Client: My target is a nuclear transport factor 2 family protein from Actinomycetes, possibly just one domain of it: MAVSHTAVAGAAGTSVPAEVYLAVQRFYAHQMFLLDEGRVEEWTDTFTEDGVYRSNSLPAPVRGRRTICAETLVNYEKRVSAGVVHRHVVTMLSVTPGPDAGTYLARSYVLVVSTPRGEQSQAWAQTVCQDVLERRADGAGDEDGWLVRERSVHLDRLGPSLPPPGA

My starting design is this minibinder: MLELIVEGLHDLFPDIPRDDLRELIERAGREFEGVPEDDERAFAVDFVRDLARENGFDVDDPEIAERLENLAYHLKAAMSGDYEFN

Backbone model:
């Protein structure tokens, strides 16, 4: 089903089959369990080999599984050593056809809930996550063939890139 | 995050070995633990400006100042843990 796509998923006239939407939702549920439980290598395997991770919380894009894994593991180990649990709650998922055959654009709000040991859980970060997903038929990817080609994460408490000083 | 900042500093200060930059940043991170929240940005700015000045840069040159502000922003985020992988 091809429709002219000038808007983000969830806009009138833009859709994917329900099966695709549910498969993406199942993928994210599993992917976030991997991350939240410290299974960082398995989480990284959900990206393409040359996958790209970017965020307004990072100074530059992180390219390739190896580097994504190393950076994510450092971040995870820092939380563990501080006695803090993070949970990533994916909400408001929308999925539209991507720019290439077999690709999809997935947009979501990901709420990061932080729980320091002995303290109340808090909404630590509200983020907008935008992925380019590949759906592979060749046995790569998860149960449904999903891989993340590119992930872009915007933490709402951080603005866009800082403007140049004294321009 | 540490390694991304090391690369950003090394791009500006290529004559400083990466291991030395890493050690400087790790030391700054330990000092940061005692910095009041209202002063955290200033601490990061002072660190990168002092490093640049010690290495012969004009920290008031607009192009240098812009690069230093960007590095300071992310250094503060790294030291305070104000970043996340989803």
């Amino acid at each position: 089903m091809a429709v002219s796509h000038t808007a983000v998923a969830g806009a009138a006239g833009t859709s994917v089959p329900a099966e695709v939407y549910l498969a993406v939702q199942r993928f994210y549920a599993h992917q976030m369990f991997l991350l939240d439980e410290g299974r960082v290598e398995e989480w990284t395997d959900t990206f393409t080999e040359d996958g790209v991770y970017r965020s307004n919380s990072l100074p530059a894009p992180v390219r390739g599984r190896r580097t994504i894994c190393a950076e994510t593991l450092v971040n995870y180990e820092k939380r563990v050593s501080a006695g803090v649990v993070h949970r990533h709650v994916v909400t408001m998922l929308s999925v539209t056809p991507g720019p290439d055959a077999g690709t999809y654009l997935a947009r979501s709000y990901v709420l990061v809930v932080s729980t320091p040991r002995g303290e109340q859980s808090q909404a630590w970060a509200q983020t907008v996550c935008q992925d380019v997903l590949e759906r592979r038929a060749d046995g790569a990817g998860d149960e449904d063939g999903w891989l993340v080609r590119e992930r872009s994460v915007h933490l709402d408490r951080l603005g866009p890139s800082l403007p140049p000083p004294g321009a | 995050m540490l390694e991304l900042i090391v690369e950003g500093l090394h791009d500006l200060f290529p004559d400083i070995p990466r291991d030395d930059l890493r050690e400087l940043i790790e030391r700054a991170g330990r000092e940061f633990e005692g910095v009041p929240e209202d002063d955290e940005r200033a601490f990061a700015v002072d660190f990168v400006r002092d490093l640049a000045r010690e290495n012969g840069f004009d920290v008031d040159d607009p192009e240098i100042a812009e690069r230093l502000e960007n590095l300071a922003y992310h250094l503060k985020a790294a030291m305070s843990g104000d970043y996340e992988f989803n």

How does it sit?

Consultant: All the structures and outcomes here are computed, and nothing is measured. The binder's Met1, Leu4 and His74 rest on a target loop at Leu58 and Pro59. Its tail, Asp82 to Asn86, reaches the target's strands, with Asp82 and Glu84 forming salt bridges to target Arg157 and Arg79, respectively.

Client: What does Ile5Met do in the binder's first helix?

Consultant: Ile5 has no lasting contact with the target. The variant scores above the start and becomes the best design so far. Met5 reaches target Pro59, probably because its longer, flexible side chain can settle against the ring.

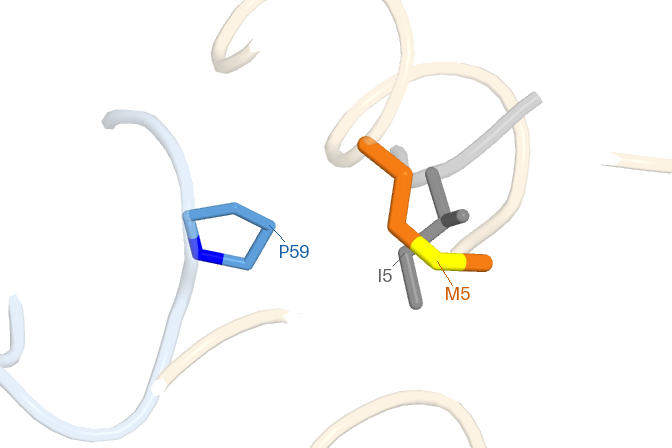
Ile5Met beside target Pro59, with the old side chain gray, the new one orange and target residues blue. In every panel, a dashed line is a polar contact in that particular model; only those that persist from model to model count as bonds in the text.

Client: With Met5 kept, what about Leu4Arg + Tyr83Phe + Phe85Trp?

Consultant: Leu4 touches target Pro59, Ala60, Val62 and Glu71. In the tail, Tyr83 meets target Ser57, Leu58 and Asn75, while Phe85 nestles among target Tyr53, Leu58, Glu71, Thr72 and Asn75. Predicted binding is greatly reduced, and no reliable placement emerges. Charge on a nonpolar patch or crowding by tryptophan could be responsible.

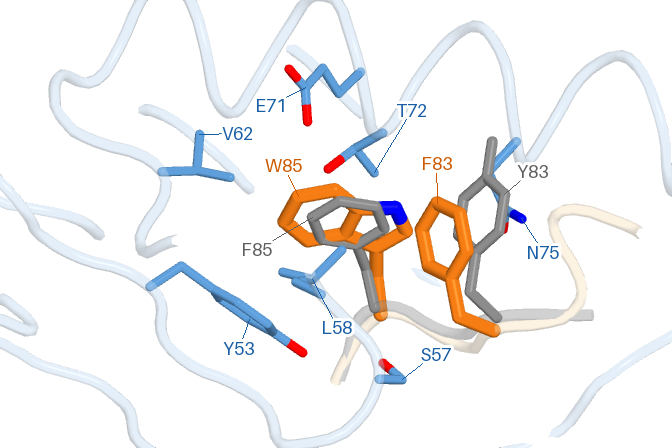
Phe85Trp and Tyr83Phe near target Tyr53, Leu58 and Asn75.

Client: And Met1Asn alone?

Consultant: Met1 lies against target Pro59, and its backbone hydrogen-bonds to target Glu71. The calculation strongly disfavors this replacement and cannot position the binder with confidence. A short polar side chain may cover the proline poorly.

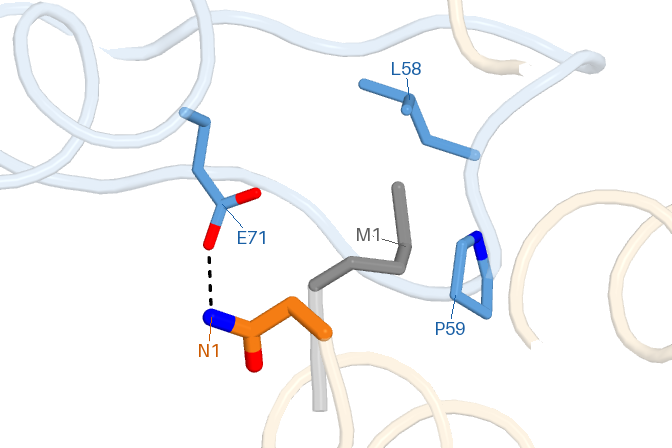
Met1Asn near target Leu58, Pro59 and Glu71.

Client: How does Asn86Phe fare, at the tail's tip?

Consultant: Asn86 hydrogen-bonds to target His88 and Thr127 and touches target Val110 and Val153. The variant is predicted to bind far better and becomes the best design so far. Phe86 keeps the backbone bonds to target Tyr53 and Arg151 and fills a pocket lined by target Met32, His88, Val110, Val112, Thr127 and Val153. Burying a broad ring in this largely nonpolar space apparently outweighs the lost side-chain hydrogen bonds.

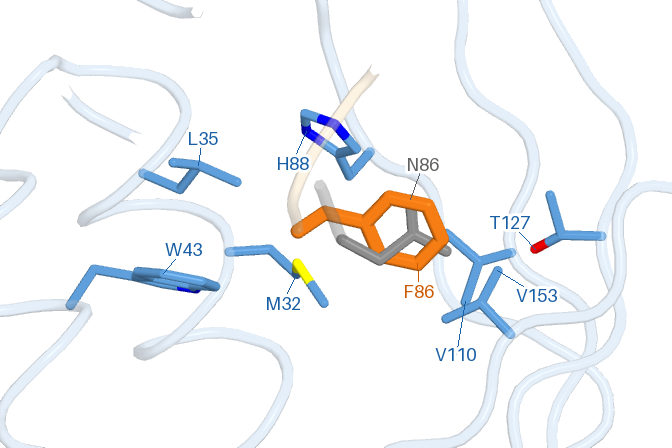
Asn86Phe among target Met32, His88, Val110, Thr127 and Val153.

Client: Building on Met5 and Phe86, what about Arg30Glu?

Consultant: Arg30, in the second helix, makes no persistent target contact. Predicted binding is essentially unchanged, so Arg30 stays. Glu30 also stays clear of the target, which likely explains why reversing the charge matters little.

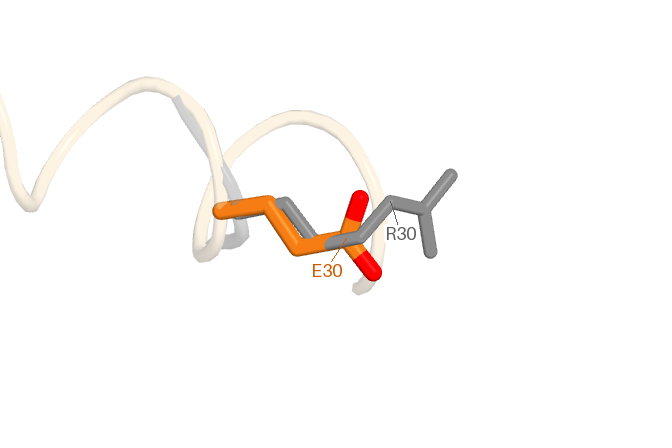
Arg30Glu, with no target residue near enough to draw.

Client: What happens with Asp11Glu + Phe85Leu + Phe86Lys?

Consultant: Asp11, in the first helix, has no regular partner on the target. Phe85 sits between target Tyr53 and the helix bearing Thr72, and Phe86 occupies its pocket. This variant scores far below the best design so far, without a dependable pose. Burying lysine's charge is a plausible cause, though Phe85's ring goes too.

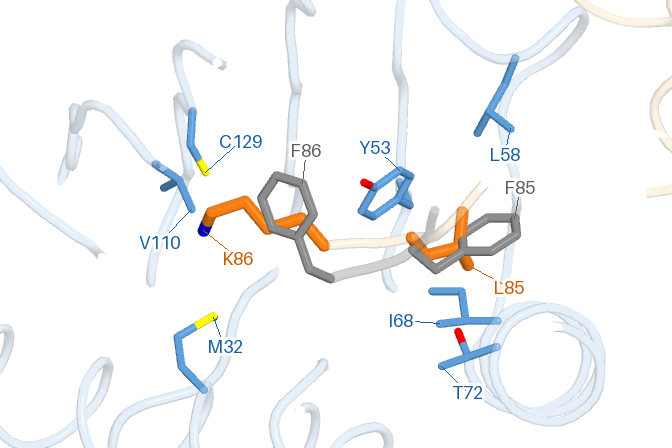
Phe86Lys and Phe85Leu near target Met32, Tyr53, Leu58 and Val110.

Client: And Glu7Pro + Asp11Leu + Phe86Met?

Consultant: Glu7 grazes target Ala60, Asp11 has no stable contact, and Phe86 presses on the pocket's valines. The combination is predicted to impair binding severely, leaving the binder's position uncertain. Proline may disrupt the first helix, or methionine may fill the pocket less well than a ring.

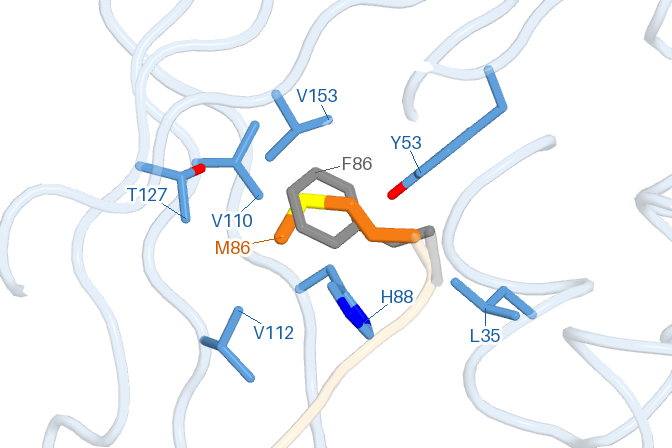
Phe86Met near target His88, Val110, Val112 and Val153.

Client: What of His74Asn + Phe85His + Phe86Ile?

Consultant: His74, in the fourth helix, hydrogen-bonds to the backbone of target Asn56 and lies along target Ser57 to Pro59, while both phenylalanines occupy their niches. The variant is predicted to bind much worse, and the pose moves. Asn74 loses that bond, His85 loses target Val62, Thr72 and Asn75, and Ile86 retains only a backbone bond to target Tyr53. The smaller side chains seem to fit poorly, though their effects cannot be separated.

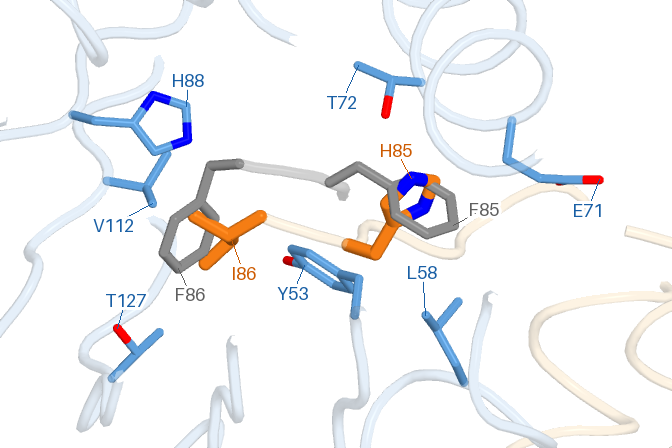
Phe86Ile and Phe85His near target Tyr53, Leu58, His88 and Val112.

Client: How about Glu7Asp + Tyr83Met + Phe85Leu?

Consultant: Glu7 skims target Ala60, and Tyr83 and Phe85 both rest against target Asn75. The calculation heavily disfavors this set. Asp7 touches target Ala60 and Met83 meets target Leu58, but Leu85, while gaining target Ile68, gives up Val62, Thr72 and Asn75. The aromatic rings may be better at bracing the tail against that target helix.

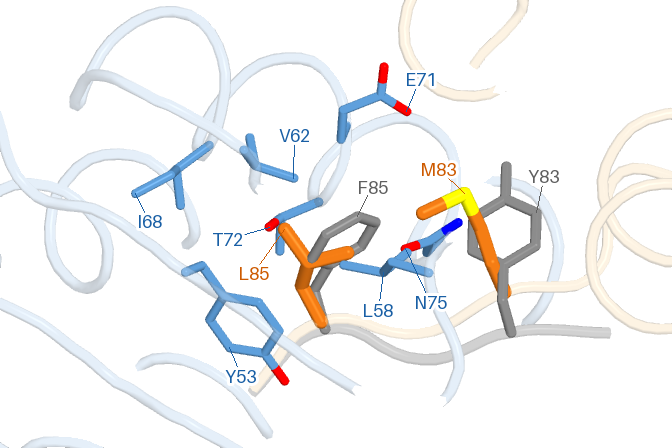
Phe85Leu and Tyr83Met near target Leu58, Ile68, Thr72 and Asn75.

Client: And Phe86Glu by itself?

Consultant: Phe86 contacts target Met32, His88 and the neighboring valines. Predicted binding is sharply reduced. Glu86 hydrogen-bonds to target His88, but the nonpolar packing disappears, the binder shifts, and Glu84 loses its salt bridge. The pocket probably cannot compensate for a buried charge.

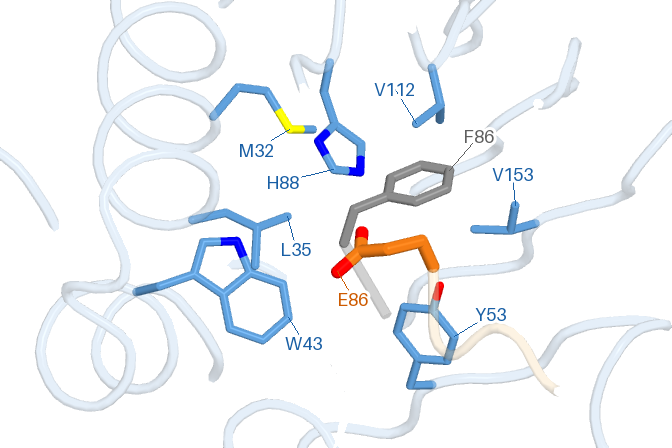
Phe86Glu among target Met32, Tyr53, His88 and Val153.

Client: What does Glu84Gln do?

Consultant: Glu84 pairs with target Arg79, hydrogen-bonds to target His86 and His88, and touches target Val112 and Trp124. The variant scores far below the best design so far. Gln84 keeps both histidine bonds but loses the salt bridge. Since the two side chains have nearly the same shape, the negative charge appears to be what counts.

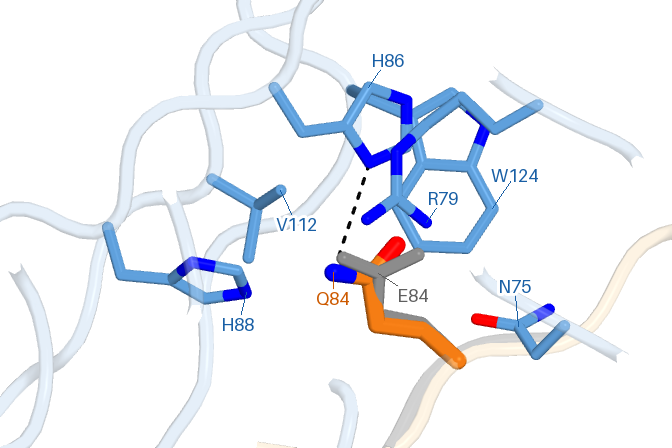
Glu84Gln near target Arg79, His86, His88 and Trp124.

Client: What about Arg67Met + His74Trp + Glu84Leu?

Consultant: Arg67, in the fourth helix, has no consistent target contact. His74 bonds to the backbone of target Asn56, and Glu84 engages the target's Arg79 and histidines. This variant is predicted to bind far worse. Met67 finds no partner, and Trp74 reaches target Pro164 but loses the backbone bond. Leu84 touches target Trp124 and Leu155 without the salt bridge or histidine bonds, a likely cost given the glutamine result.

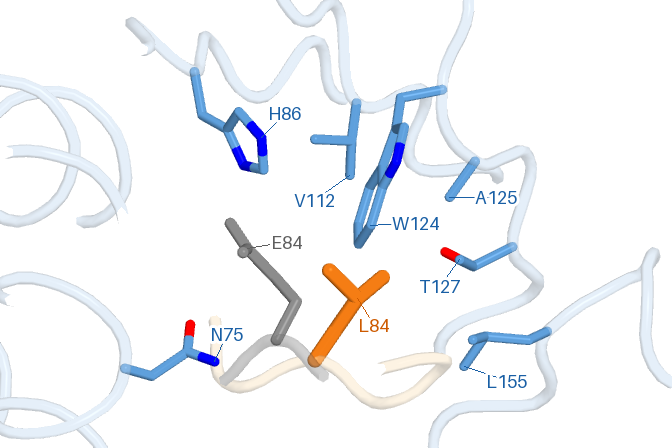
Glu84Leu near target His86, Trp124 and Leu155.

Client: And Tyr73Arg, also in the fourth helix?

Consultant: Tyr73 leans on target Leu158. Predicted binding stays about the same, so the replacement is not carried forward. Arg73 touches the same leucine, suggesting that its long carbon chain can stand in for the ring.

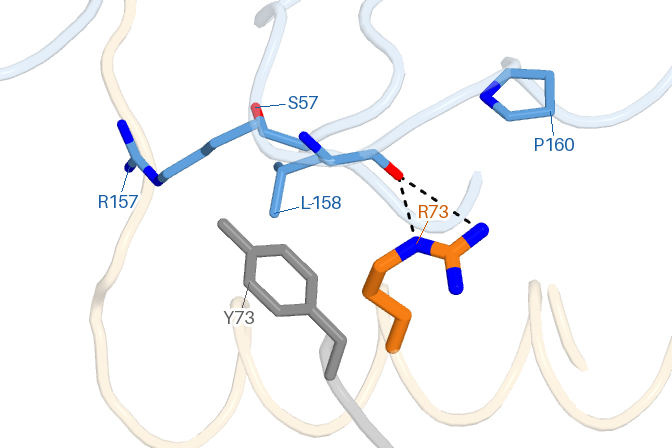
Tyr73Arg near target Arg157, Leu158 and Pro160.

Client: How does Arg67His + Glu84Tyr + Phe86Lys fare?

Consultant: Arg67 has no fixed partner, Glu84 pairs with target Arg79, and Phe86 fills the pocket. Together these are predicted to impair binding greatly, and no trustworthy pose results. Removing the salt bridge and putting charge in the pocket could each contribute.

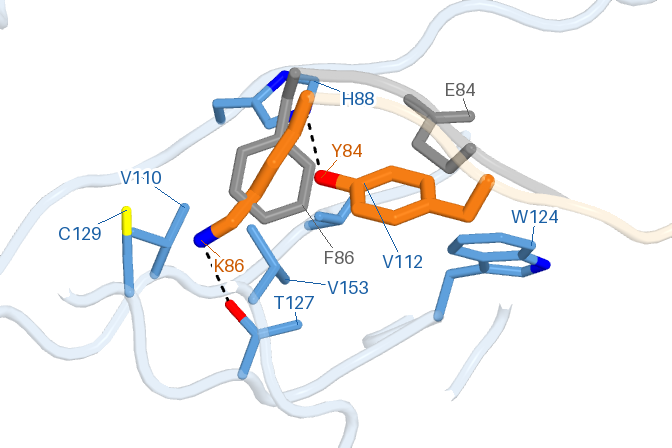
Phe86Lys and Glu84Tyr near target His88, Val110, Val112 and Trp124.

Client: What about Gly81Ala + Asp82Asn + Phe85Asn?

Consultant: Gly81 brushes target Lys78, Asp82 hydrogen-bonds to target Trp124, and Phe85 spans target Tyr53, Leu58 and Thr72. The calculation strongly disfavors the variant and finds no convincing arrangement. Asparagine may leave Phe85's niche underfilled, and losing glycine could restrict the tail.

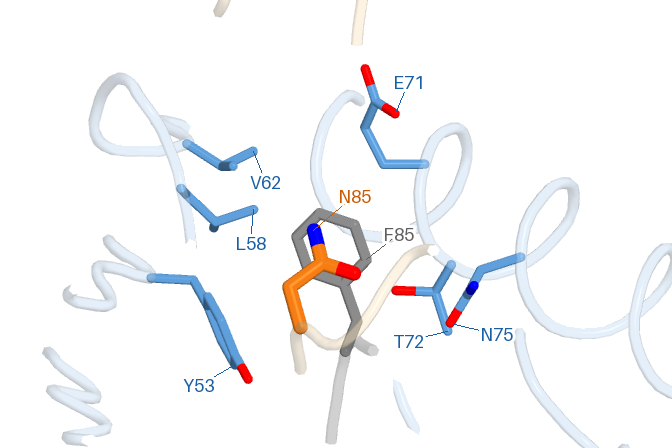
Phe85Asn, laid onto the earlier design's pose, near target Tyr53, Leu58 and Thr72.

Client: And Tyr73Arg + Asp82Glu + Tyr83Phe?

Consultant: Tyr73 touches target Leu158, Asp82 bonds to target Trp124, and Tyr83 lies against target Asn75. The variant scores below the best design so far. Arg73 and Phe83 keep those contacts, while Glu82 trades target Trp124 for a backbone bond to Arg157. Tyr73Arg alone is neutral, which points toward the tail replacements, but it also loses the Trp124 bond, so the contacts leave this drop unexplained.

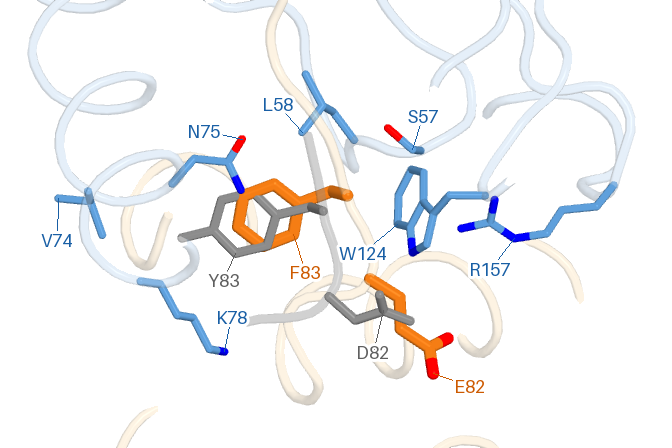
Tyr83Phe and Asp82Glu near target Asn75, Trp124 and Arg157.

Client: What happens with Met1Ile + Arg67Trp + Tyr73Ile?

Consultant: Met1 contacts target Pro59 and Glu71, Arg67 has no lasting partner, and Tyr73 rests on target Leu158. Predicted binding is improved, making this the best design so far. Ile1 preserves methionine's contacts, and Ile73 only grazes the leucine. Trp67 hydrogen-bonds to the backbone of target Leu162 and lies against Leu162, Pro164 and Pro165, and binder Leu12 and Glu63 join it on those prolines. Binder His74 loses its packing on target Ser57 to Pro59. A broad ring against the proline-rich stretch could explain the gain, but no variant isolates it.

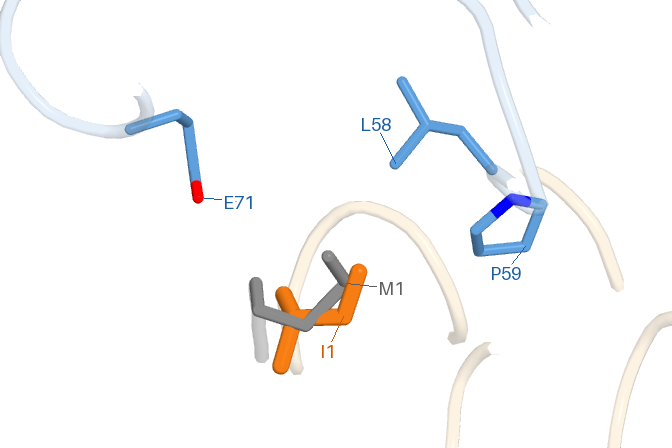
Met1Ile near target Leu58, Pro59 and Glu71.

Client: Which design comes out best overall?

Consultant: That one, carrying Met1Ile + Ile5Met + Arg67Trp + Tyr73Ile + Asn86Phe. It is predicted to bind far better than the start, with a confidently modelled interface.

Its sequence is: ILELMVEGLHDLFPDIPRDDLRELIERAGREFEGVPEDDERAFAVDFVRDLARENGFDVDDPEIAEWLENLAIHLKAAMSGDYEFF

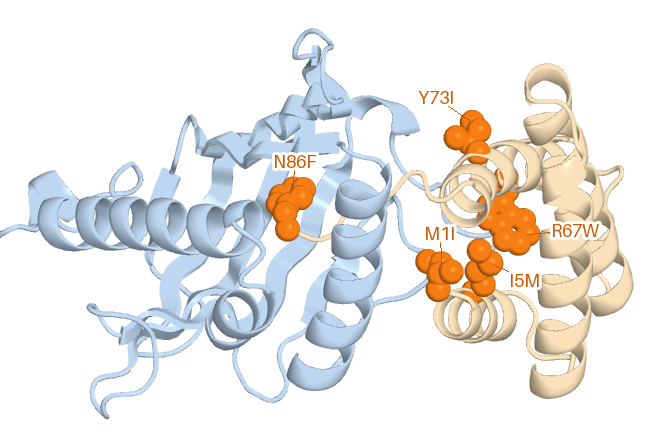
The final complex, with the target pale blue, the binder pale orange and side chains that differ from the start as orange spheres.

Client: So what does this target want from a binder?

Consultant: The predictions chiefly favor a tail with phenylalanine at position 86, filling the target's nonpolar pocket, and glutamate at 84, pairing with target Arg79 beside the histidines. They also seem to favor phenylalanine at 85, although it is never replaced alone. Around target Pro59, they favor nonpolar side chains, such as methionine or isoleucine at binder position 1 and methionine at 5. Tryptophan at binder position 67 may add a hold on the target's proline-rich end, while binder positions 30 and 73 look tolerant. On these predictions, a binder should avoid charge at 86, a neutral side chain at 84, asparagine at 1 and, more tentatively, giving up the tail's aromatic rings.